# Designing an antibody Fv against a Halostella DUF7344 protein

This site asks a binder to cover greasy side chains while also satisfying the polar ones between them. Its mostly helical surface mixes proline, methionine, valine and aromatic rings with histidines and aspartates, which are costly to bury without a partner. The target is a DUF7344 domain-containing protein from Halostella, possibly just one domain of it.

Target sequence: MTVTVGDPNDVFCALSDARRRHVLYYLLEHDDASLDELADVISGWLTVGRGMTTTPHRRNRIRTDLHHVHLPMLADFGFLEYDWESHHVELRDLSDEIHKLLDESLSVERARTTETPSPLRSQGG

Starting Fv: VH: DVQLQESGPGLVKPSQSLSLTCSVTGYSIISAPKWSWIRQFPGNKLEWMGYIFFDGETYFNPSLKSRFSITRDTSKNQFFLKLNSVTTEDTATYYCTRLDPKKQGFDFWGQGTSVTVSS VL: DIQLTQTTSSLSASLGDRVTISCRASQDIDFQLNWYQQKPDGTVKLLIYYAFFLHSGVPSRFTASGSGRDYSLAISNLEQEDIATYFCQQYYNNSYTFGGGTKLEIK

Here is the predicted structure of the unmutated complex.
């Protein structure tokens, strides 16, 4: 199924959180992932990009937030399919407009990381 | 049309347990939304207590000590709050709610049930 | 834990007026804030999500704005049905905290 940009509010909400953006960046490259794989992706991003040590407790919180909040939210917006029983995540076919938006968003993220480290709006628990 | 209704005792003595039921009609509780309990104290303060996810996992307000549980009975389309060892500080109106995953907002509320904890 | 402060607990206004209700978070919450209306009979409705988008069925005379820590709800052309208490709610970090509420009365 293809998601079209029919409601810009949904797009802004979906992209407002760095964790949701990095989920989408990963899926743009890999098409699918498991919940645990995505938790490792977000943990790695926090460790390398933000200088945060990822403890087992912090990783478990990242996994819980993905499972309870971010993956269901992205699925309800229409960006991905999430099978809550198997924990399989699969990117939906997105319009060219959405792909371009995500590519530009990633480009902005990379420019910020190489110039000046700044605190991102992380959702610590 | 989604409707939620709380039921339970209106008066509970200190140190006893408070048990509340939320009956949901017009929507299945095993669908995507999260199902939540919120209480409102005298003086209007609202406090989210926790939710039960559609897969049965629960998540509780980190600022609350574990004196309560949230459970469900999918065959009756109901979910429950049990609060142990109540004190007068647990006097409140208790609401059951549906938490919309897209908006992270409580889009359907029950009518609320008033609970007084008194000797 | 994130706290929300609505410094005005009560306000009065006339029919047709415009009022603004403020909500300040204890930290940046990046637009992750909703607004609710609680009628005197206890009925609660979601009004605004993600800081400024109207929930389905909400009249356009409700608007909202903010960023970072500071958010506001504006009600234009006040009507009798707007008598209510208004709450902000944040959802940053998978936690849900409400402001103390602002009671609106029509004089």
């Amino acid at each position: 199924m293809t998601v079209t940009v029919g409601d810009p509010n949904d797009v802004f909400c979906a992209l407002s959180d760095a964790r949701r953006r990095h989920v989408l960046y990963y899926l743009l490259e890999h098409d699918d992932a498991s919940l645990d794989e995505l938790a490792d992706v977000i943990s790695g991003w926090l460790t390398v990009g933000r200088g945060m040590t990822t403890t087992p407790h912090r990783r478990n919180r990242i996994r819980t937030d993905l499972h309870h909040v971010h993956l269901p939210m992205l699925a309800d917006f229409g960006f991905l399919e999430y099978d809550w029983e198997s924990h399989h995540v699969e990117l939906r076919d997105l319009s060219d407009e959405i792909h371009k938006l995500l590519d530009e968003s990633l480009s902005v993220e990379r420019a910020r990381t190489t110039e000046t480290p700044s605190p991102l709006r992380s959702q610590g628990g | 049309d989604v409707q939620l209704q709380e039921s339970g005792p209106g008066l509970v003595k200190p140190s006893q347990s408070l048990s509340l039921t939320c009956s949901v009609t017009g929507y299945s509780i095993i669908s995507a939304p999260k199902w939540s309990w919120i209480r409102q104290f005298p003086g209007n303060k609202l406090e989210w207590m926790g939710y039960i996810f559609f897969d049965g996992e629960t998540y509780f307000n980190p600022s609350l000590k574990s004196r309560f549980s949230i459970t469900r009975d999918t065959s009756k389309n109901q979910f429950f709050l049990k609060l142990n060892s109540v004190t007068t500080e647990d006097t409140a109106t208790y609401y059951c709610t549906r938490l919309d995953p897209k908006k992270q907002g409580f889009d359907f509320w029950g009518q609320g049930t008033s609970v007084t904890v008194s000797s | 834990d994130i706290q929300l402060t609505q410094t005005t607990s009560s306000l009065s206004a006339s029919l047709g007026d415009r009022v603004t209700i403020s909500c300040r978070a204890s930290q940046d919450i990046d637009f992750q804030l909703n607004w609710y209306q609680q009628k005197p009979d206890g009925t609660v409705k979601l009004l605004i999500y993600y800081a400024f988008f109207l929930h389905s069925g909400v009249p356009s005379r409700f608007t909202a704005s903010g960023s970072g820590r500071d958010y506001s709800l504006a009600i234009s052309n006040l009507e009798q049905e707007d008598i209510a208490t208004y709450f902000c709610q944040q959802y940053y970090n998978n936690s849900y905290t409400f402001g103390g509420g602002t009671k609106l009365e029509i004089k």

The structures and binding effects here are model predictions, and experiments might show something different. Binder residues are marked HC (heavy chain) or LC (light chain), and numbering is sequential along each chain rather than by an antibody scheme. Each candidate is made from the best design so far and compared with it.

## The histidine pair and the N-terminal helix

The first candidate combines HC F to M at position 53 with LC D to M at position 30, and it ranks far worse. HC F53, in CDR-H2, rests against target H67, H68 and P72, while LC D30, in CDR-L1, has no lasting contact. The mutant cannot be placed reliably on the target. A flexible methionine may be a poor substitute for a flat ring against histidine and proline, though either mutation could contribute.

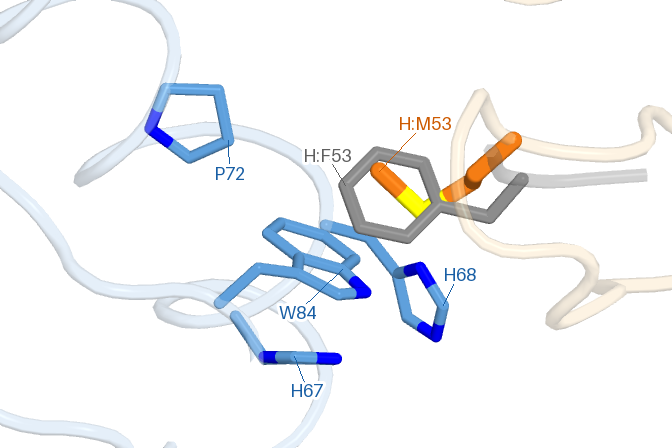
HC F to M at position 53 beside target H67, H68, P72 and W84, with the old side chain gray, the new one orange and target residues blue. Here and below, any dashes link polar atoms that lie close in one sampled model; a bond that most other predictions lack is treated as absent in the text.

With HC K to Q at position 34 and LC D to G at position 30, the predicted effect is negative. HC K34, in CDR-H1, donates a hydrogen bond to the backbone of target H68. Glutamine is shorter and uncharged, so it may serve less well, but the modelled complex is too uncertain to show this or to clear the glycine.

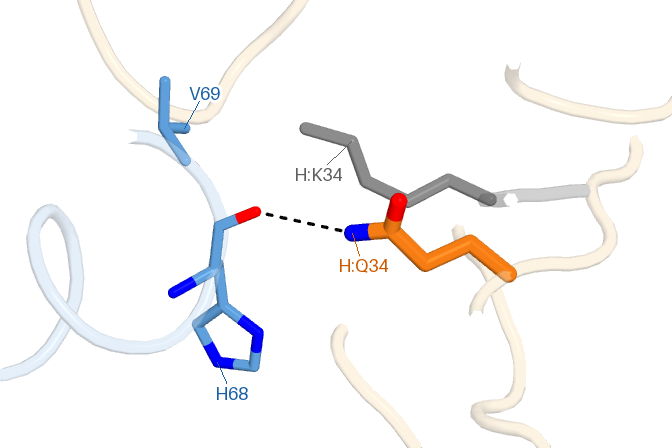
HC K to Q at position 34, with target H68 and V69.

A lone mutation, LC F to L at position 53, is computed to be strongly unfavorable. This CDR-L2 phenylalanine lies against target N9 and C13 on the N-terminal helix, and with leucine there is no dependable binding arrangement. Leucine is also hydrophobic, which suggests that the ring's size or flat shape matters.

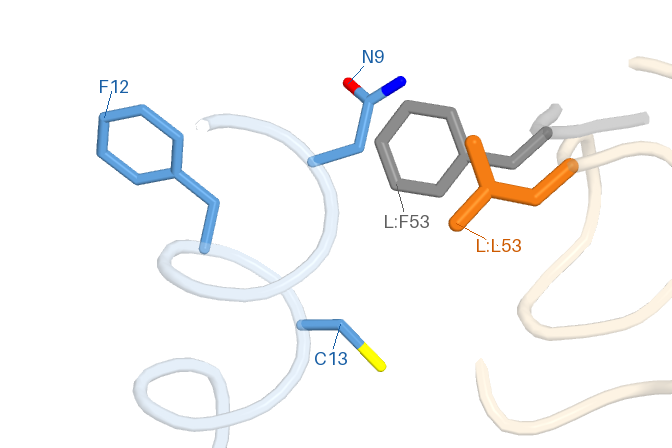
LC F to L at position 53, with target N9, F12 and C13.

## CDR-H2 and the light-chain rim

Pairing HC Y to F at position 51 with LC N to S at position 93 gives a candidate that ranks far worse. HC Y51 both touches target H68 and hydrogen-bonds to it, whereas LC N93, in CDR-L3, has no regular partner in the starting design. Phenylalanine lacks the hydroxyl, so an unsatisfied histidine is a plausible cause. The mutant's placement is too doubtful to confirm it.

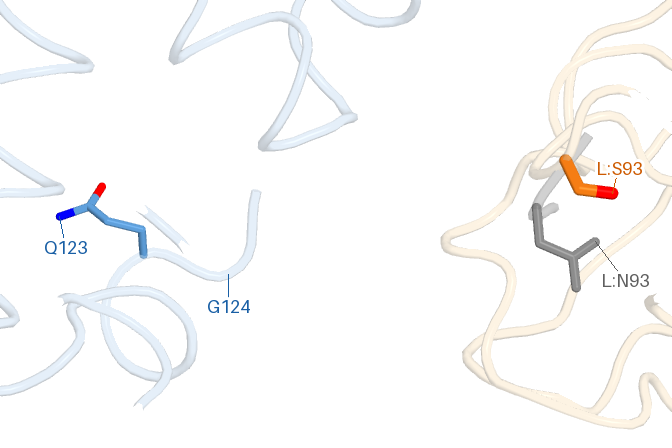
LC N to S at position 93, with target Q123 and G124.

LC D to G at position 30 together with LC N to Y at position 93 is computed to be unfavorable. Neither original residue engages the target consistently, and the new complex is poorly defined, so contacts do not explain the result. It does show that the earlier setback with LC G30 cannot simply be assigned to HC Q34.

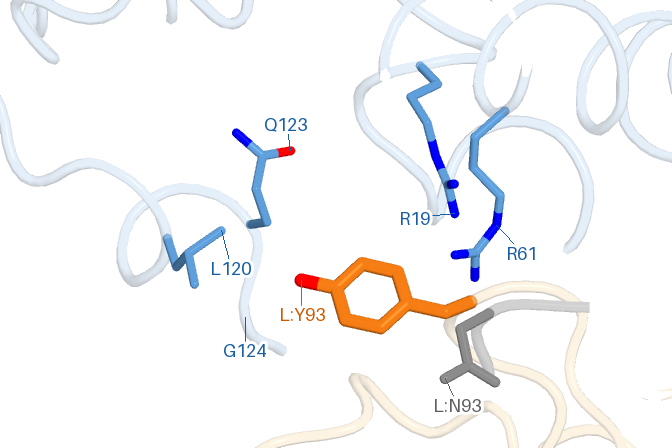
LC N to Y at position 93, with target R19, R61, L120, Q123 and G124.

The predicted effect of HC Y to V at position 51 plus LC D to W at position 30 is strongly negative. Valine has neither the ring nor the hydroxyl that HC Y51 offers target H68, and tryptophan adds bulk where no steady contact existed. No trustworthy arrangement emerges to tell these effects apart.

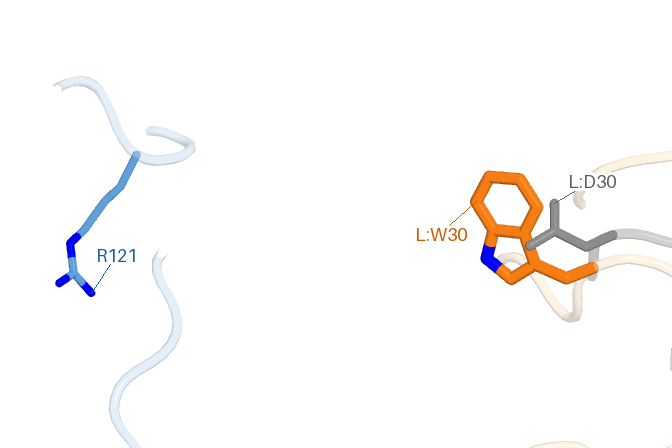
LC D to W at position 30, with target R121.

Another candidate carries HC Y to N at position 51 and HC Y to F at position 59, and ranks far worse. The original tyrosines meet target H68 and T64, respectively, while the mutant's contacts are uncertain. Asparagine can form hydrogen bonds, but it probably lacks the reach and the aromatic face of HC Y51.

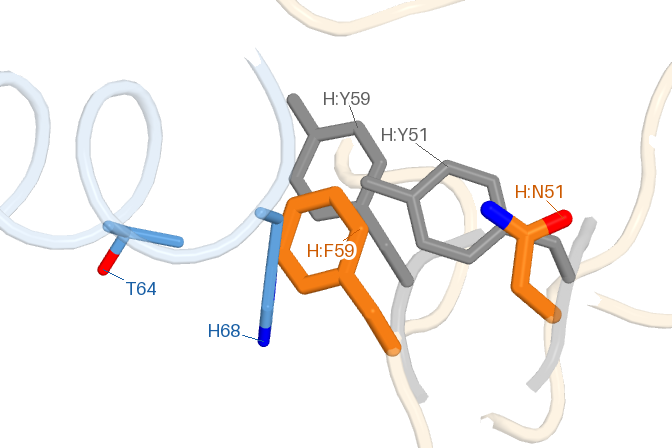
HC Y to N at position 51 and HC Y to F at position 59, with target T64 and H68.

HC Y to K at position 51, made alongside LC N to H at position 94, is computed to be highly unfavorable. Besides replacing a partner of target H68, it removes LC N94, which hydrogen-bonds to target D65 and touches V69. Again the model cannot settle on a placement. No substitute for HC Y51 keeps both ring and hydroxyl, a possible common cause, although each comes with a second mutation.

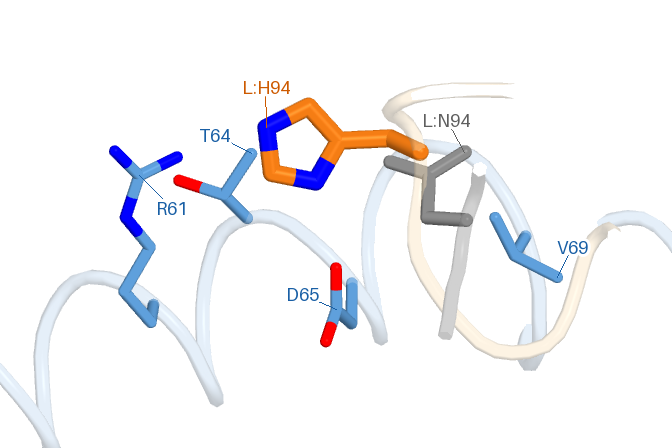
LC N to H at position 94, with target R61, T64, D65 and V69.

## CDR-H3 and the proline–methionine patch

On its own, HC P to I at position 101 ranks better. The CDR-H3 proline only grazes target M73 and D76, whereas isoleucine sits firmly against P72, M73 and D76. Its branched hydrocarbon side chain seems to fill space over the nonpolar proline and methionine. This candidate becomes the best design so far, and HC I101 is carried forward.

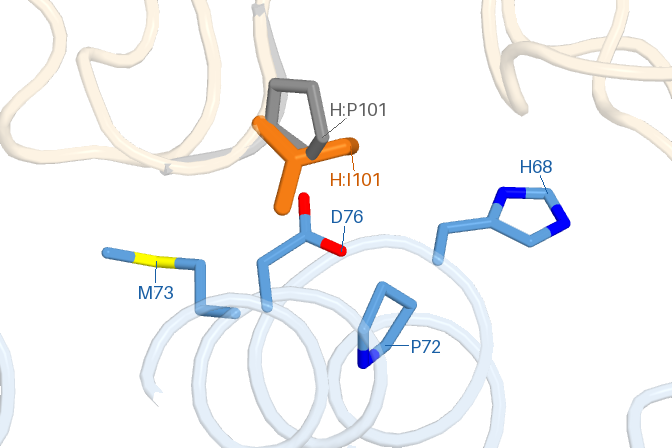
HC P to I at position 101, with target H68, P72, M73 and D76.

For HC D to Y at position 55 with HC I to F at position 101, the predicted effect is strongly negative. HC D55 hydrogen-bonds to target H67, and HC I101 covers the patch around P72. Two larger rings could break that bond and crowd the patch, but with no reliable model of the complex this remains an inference.

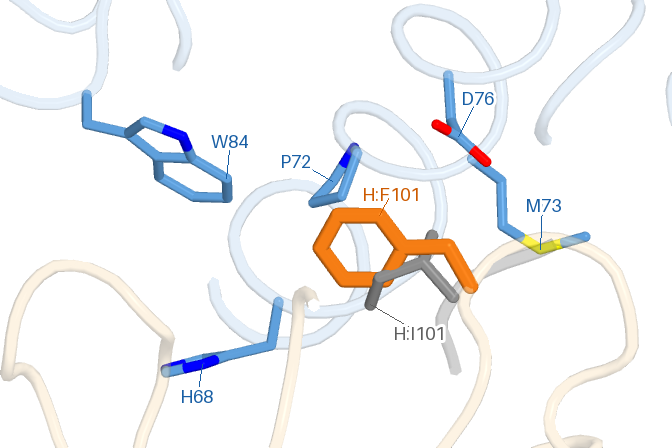
HC I to F at position 101, with target H68, P72, M73, D76 and W84.

## The flanks of the site

HC F to I at position 54 and HC Y to W at position 59 are together computed to be favorable. Isoleucine keeps the contact with target W84, which HC D55 now touches as well. In the best design so far, HC Y59 merely brushes target R61, T64 and H68, while tryptophan lies against R61 and T64. The broader ring may cover the arginine's long side chain better, though its share of the gain is not isolated. Both mutations are kept.

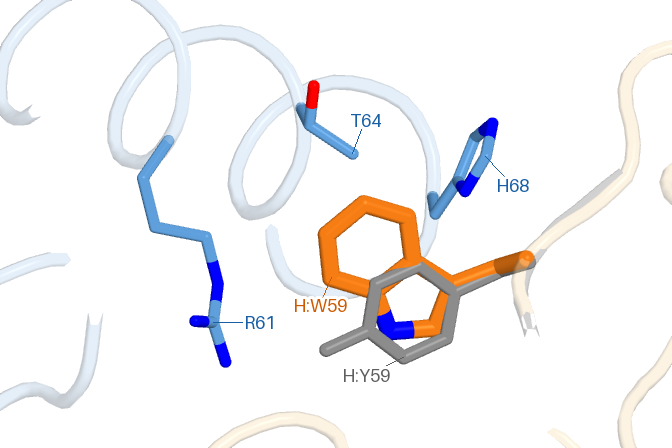
HC Y to W at position 59, with target R61, T64 and H68.

The candidate with LC Q to N at position 32 and LC Y to F at position 50 ranks better. Shortening the CDR-L1 glutamine gives up a faint contact with target D17. In CDR-L2, phenylalanine retains the tyrosine's contacts with target C13 and S16 and adds F12. Dropping the hydroxyl may let the ring settle onto this partly hydrophobic surface, but the credit belongs to the pair, and both are carried forward.

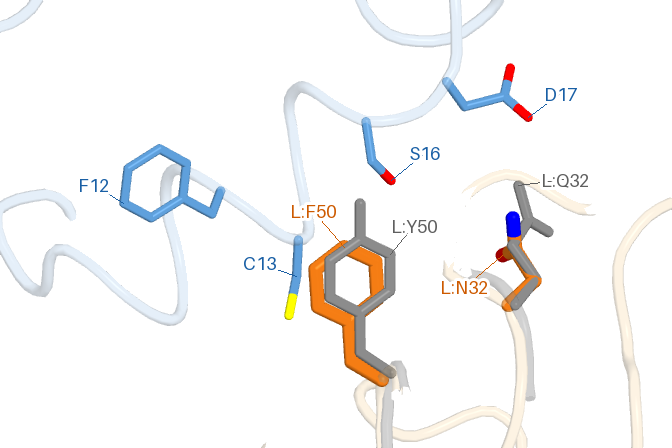
LC Q to N at position 32 and LC Y to F at position 50, with target F12, C13, S16 and D17.

## The H68 backbone and nearby loops

Combining HC I to T at position 30 with HC K to R at position 34 has a strongly negative predicted effect. HC position 30 has no steady contact either way. HC K34 lies against target H68 and bonds to its backbone, but arginine only skims H68 and P72. HC Y51 loses its packing with H68, and HC F53 and D55 lose their contact and hydrogen bond with H67. New links from HC E57 to H67 and HC W59 to H68 apparently do not compensate.

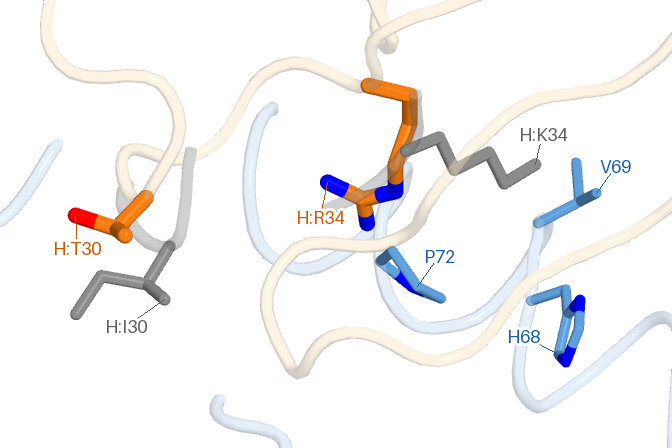
HC I to T at position 30 and HC K to R at position 34, with target H68, V69 and P72.

HC K to R at position 34, this time with LC Q to D at position 27, ranks far worse. LC position 27 stays out of the interface. Arginine keeps the backbone hydrogen bond but not the lysine's packing on target H68. HC Y51 again loses its packing there, HC D55 loses its bond to H67, and HC W59 shifts from R61 to H68. HC K102 gains contact with target D10, seemingly to little benefit.

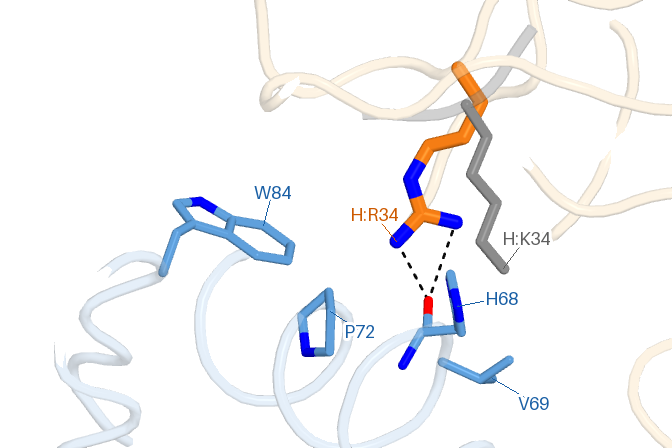
HC K to R at position 34, with target H68, V69, P72 and W84.

When HC K to R at position 34 accompanies LC S to M at position 95, the result is computed to be unfavorable. Neither LC residue holds a contact. Arginine again bonds to the H68 backbone without packing closely, HC W59 leaves target R61, and HC E57 gains a bond to H67. Its repeated showing with different partners suggests that the bulky guanidinium group disturbs the fit around the histidines, even when the hydrogen bond survives.

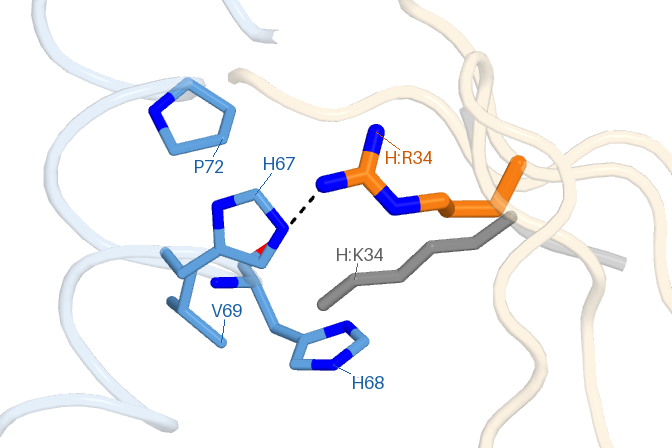
HC K to R at position 34, with target H67, H68, V69 and P72.

HC I to T at position 30 with LC Y to E at position 92 ranks about the same, and neither is kept. Neither position has a steady target contact before or after. This also points to HC R34, rather than HC T30, as the likelier problem in their earlier pairing.

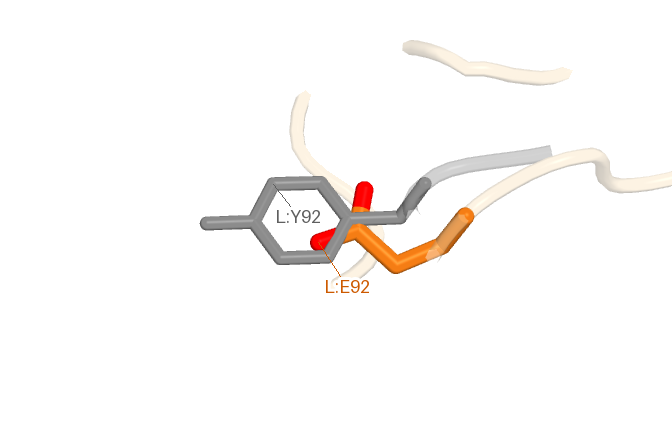
LC Y to E at position 92, with no target residue near enough to be drawn.

## What the target wants from a binder

The best design overall carries HC I54, W59 and I101 with LC N32 and F50. It ranks far better than the start, and its interface is predicted with confidence.

Final Fv: VH: DVQLQESGPGLVKPSQSLSLTCSVTGYSIISAPKWSWIRQFPGNKLEWMGYIFIDGETWFNPSLKSRFSITRDTSKNQFFLKLNSVTTEDTATYYCTRLDIKKQGFDFWGQGTSVTVSS VL: DIQLTQTTSSLSASLGDRVTISCRASQDIDFNLNWYQQKPDGTVKLLIYFAFFLHSGVPSRFTASGSGRDYSLAISNLEQEDIATYFCQQYYNNSYTFGGGTKLEIK

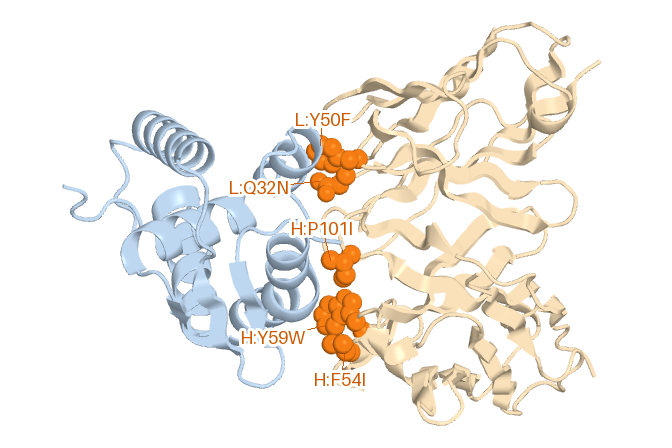
The whole final complex, with the target pale blue, the binder pale orange and side chains that differ from the start as orange spheres.

The predictions favor a closely fitted set of partners around target H67 and H68: lysine at HC 34 for the backbone, tyrosine at HC 51 for packing and hydrogen bonding, phenylalanine at HC 53, and hydrogen-bonding acids at HC 55 and 57. HC E57 is supported by its contact alone, as is HC K102, which forms a salt bridge with target D10.

Around this center, they favor nonpolar side chains of the right shape. Isoleucine at HC 101 covers target P72 and M73, and phenylalanine at LC 53 covers N9 and C13; only these two choices rest on single mutations. Paired mutations support isoleucine at HC 54 against W84, tryptophan at HC 59 against R61 and T64, and phenylalanine at LC 50 against F12, C13 and S16.

The predictions argue against arginine at HC 34, leucine at LC 53 and, less directly, replacing HC Y51 or putting large rings at both HC 55 and 101. Keeping a side chain's charge or hydrophobicity is not enough here, since its shape appears to matter too.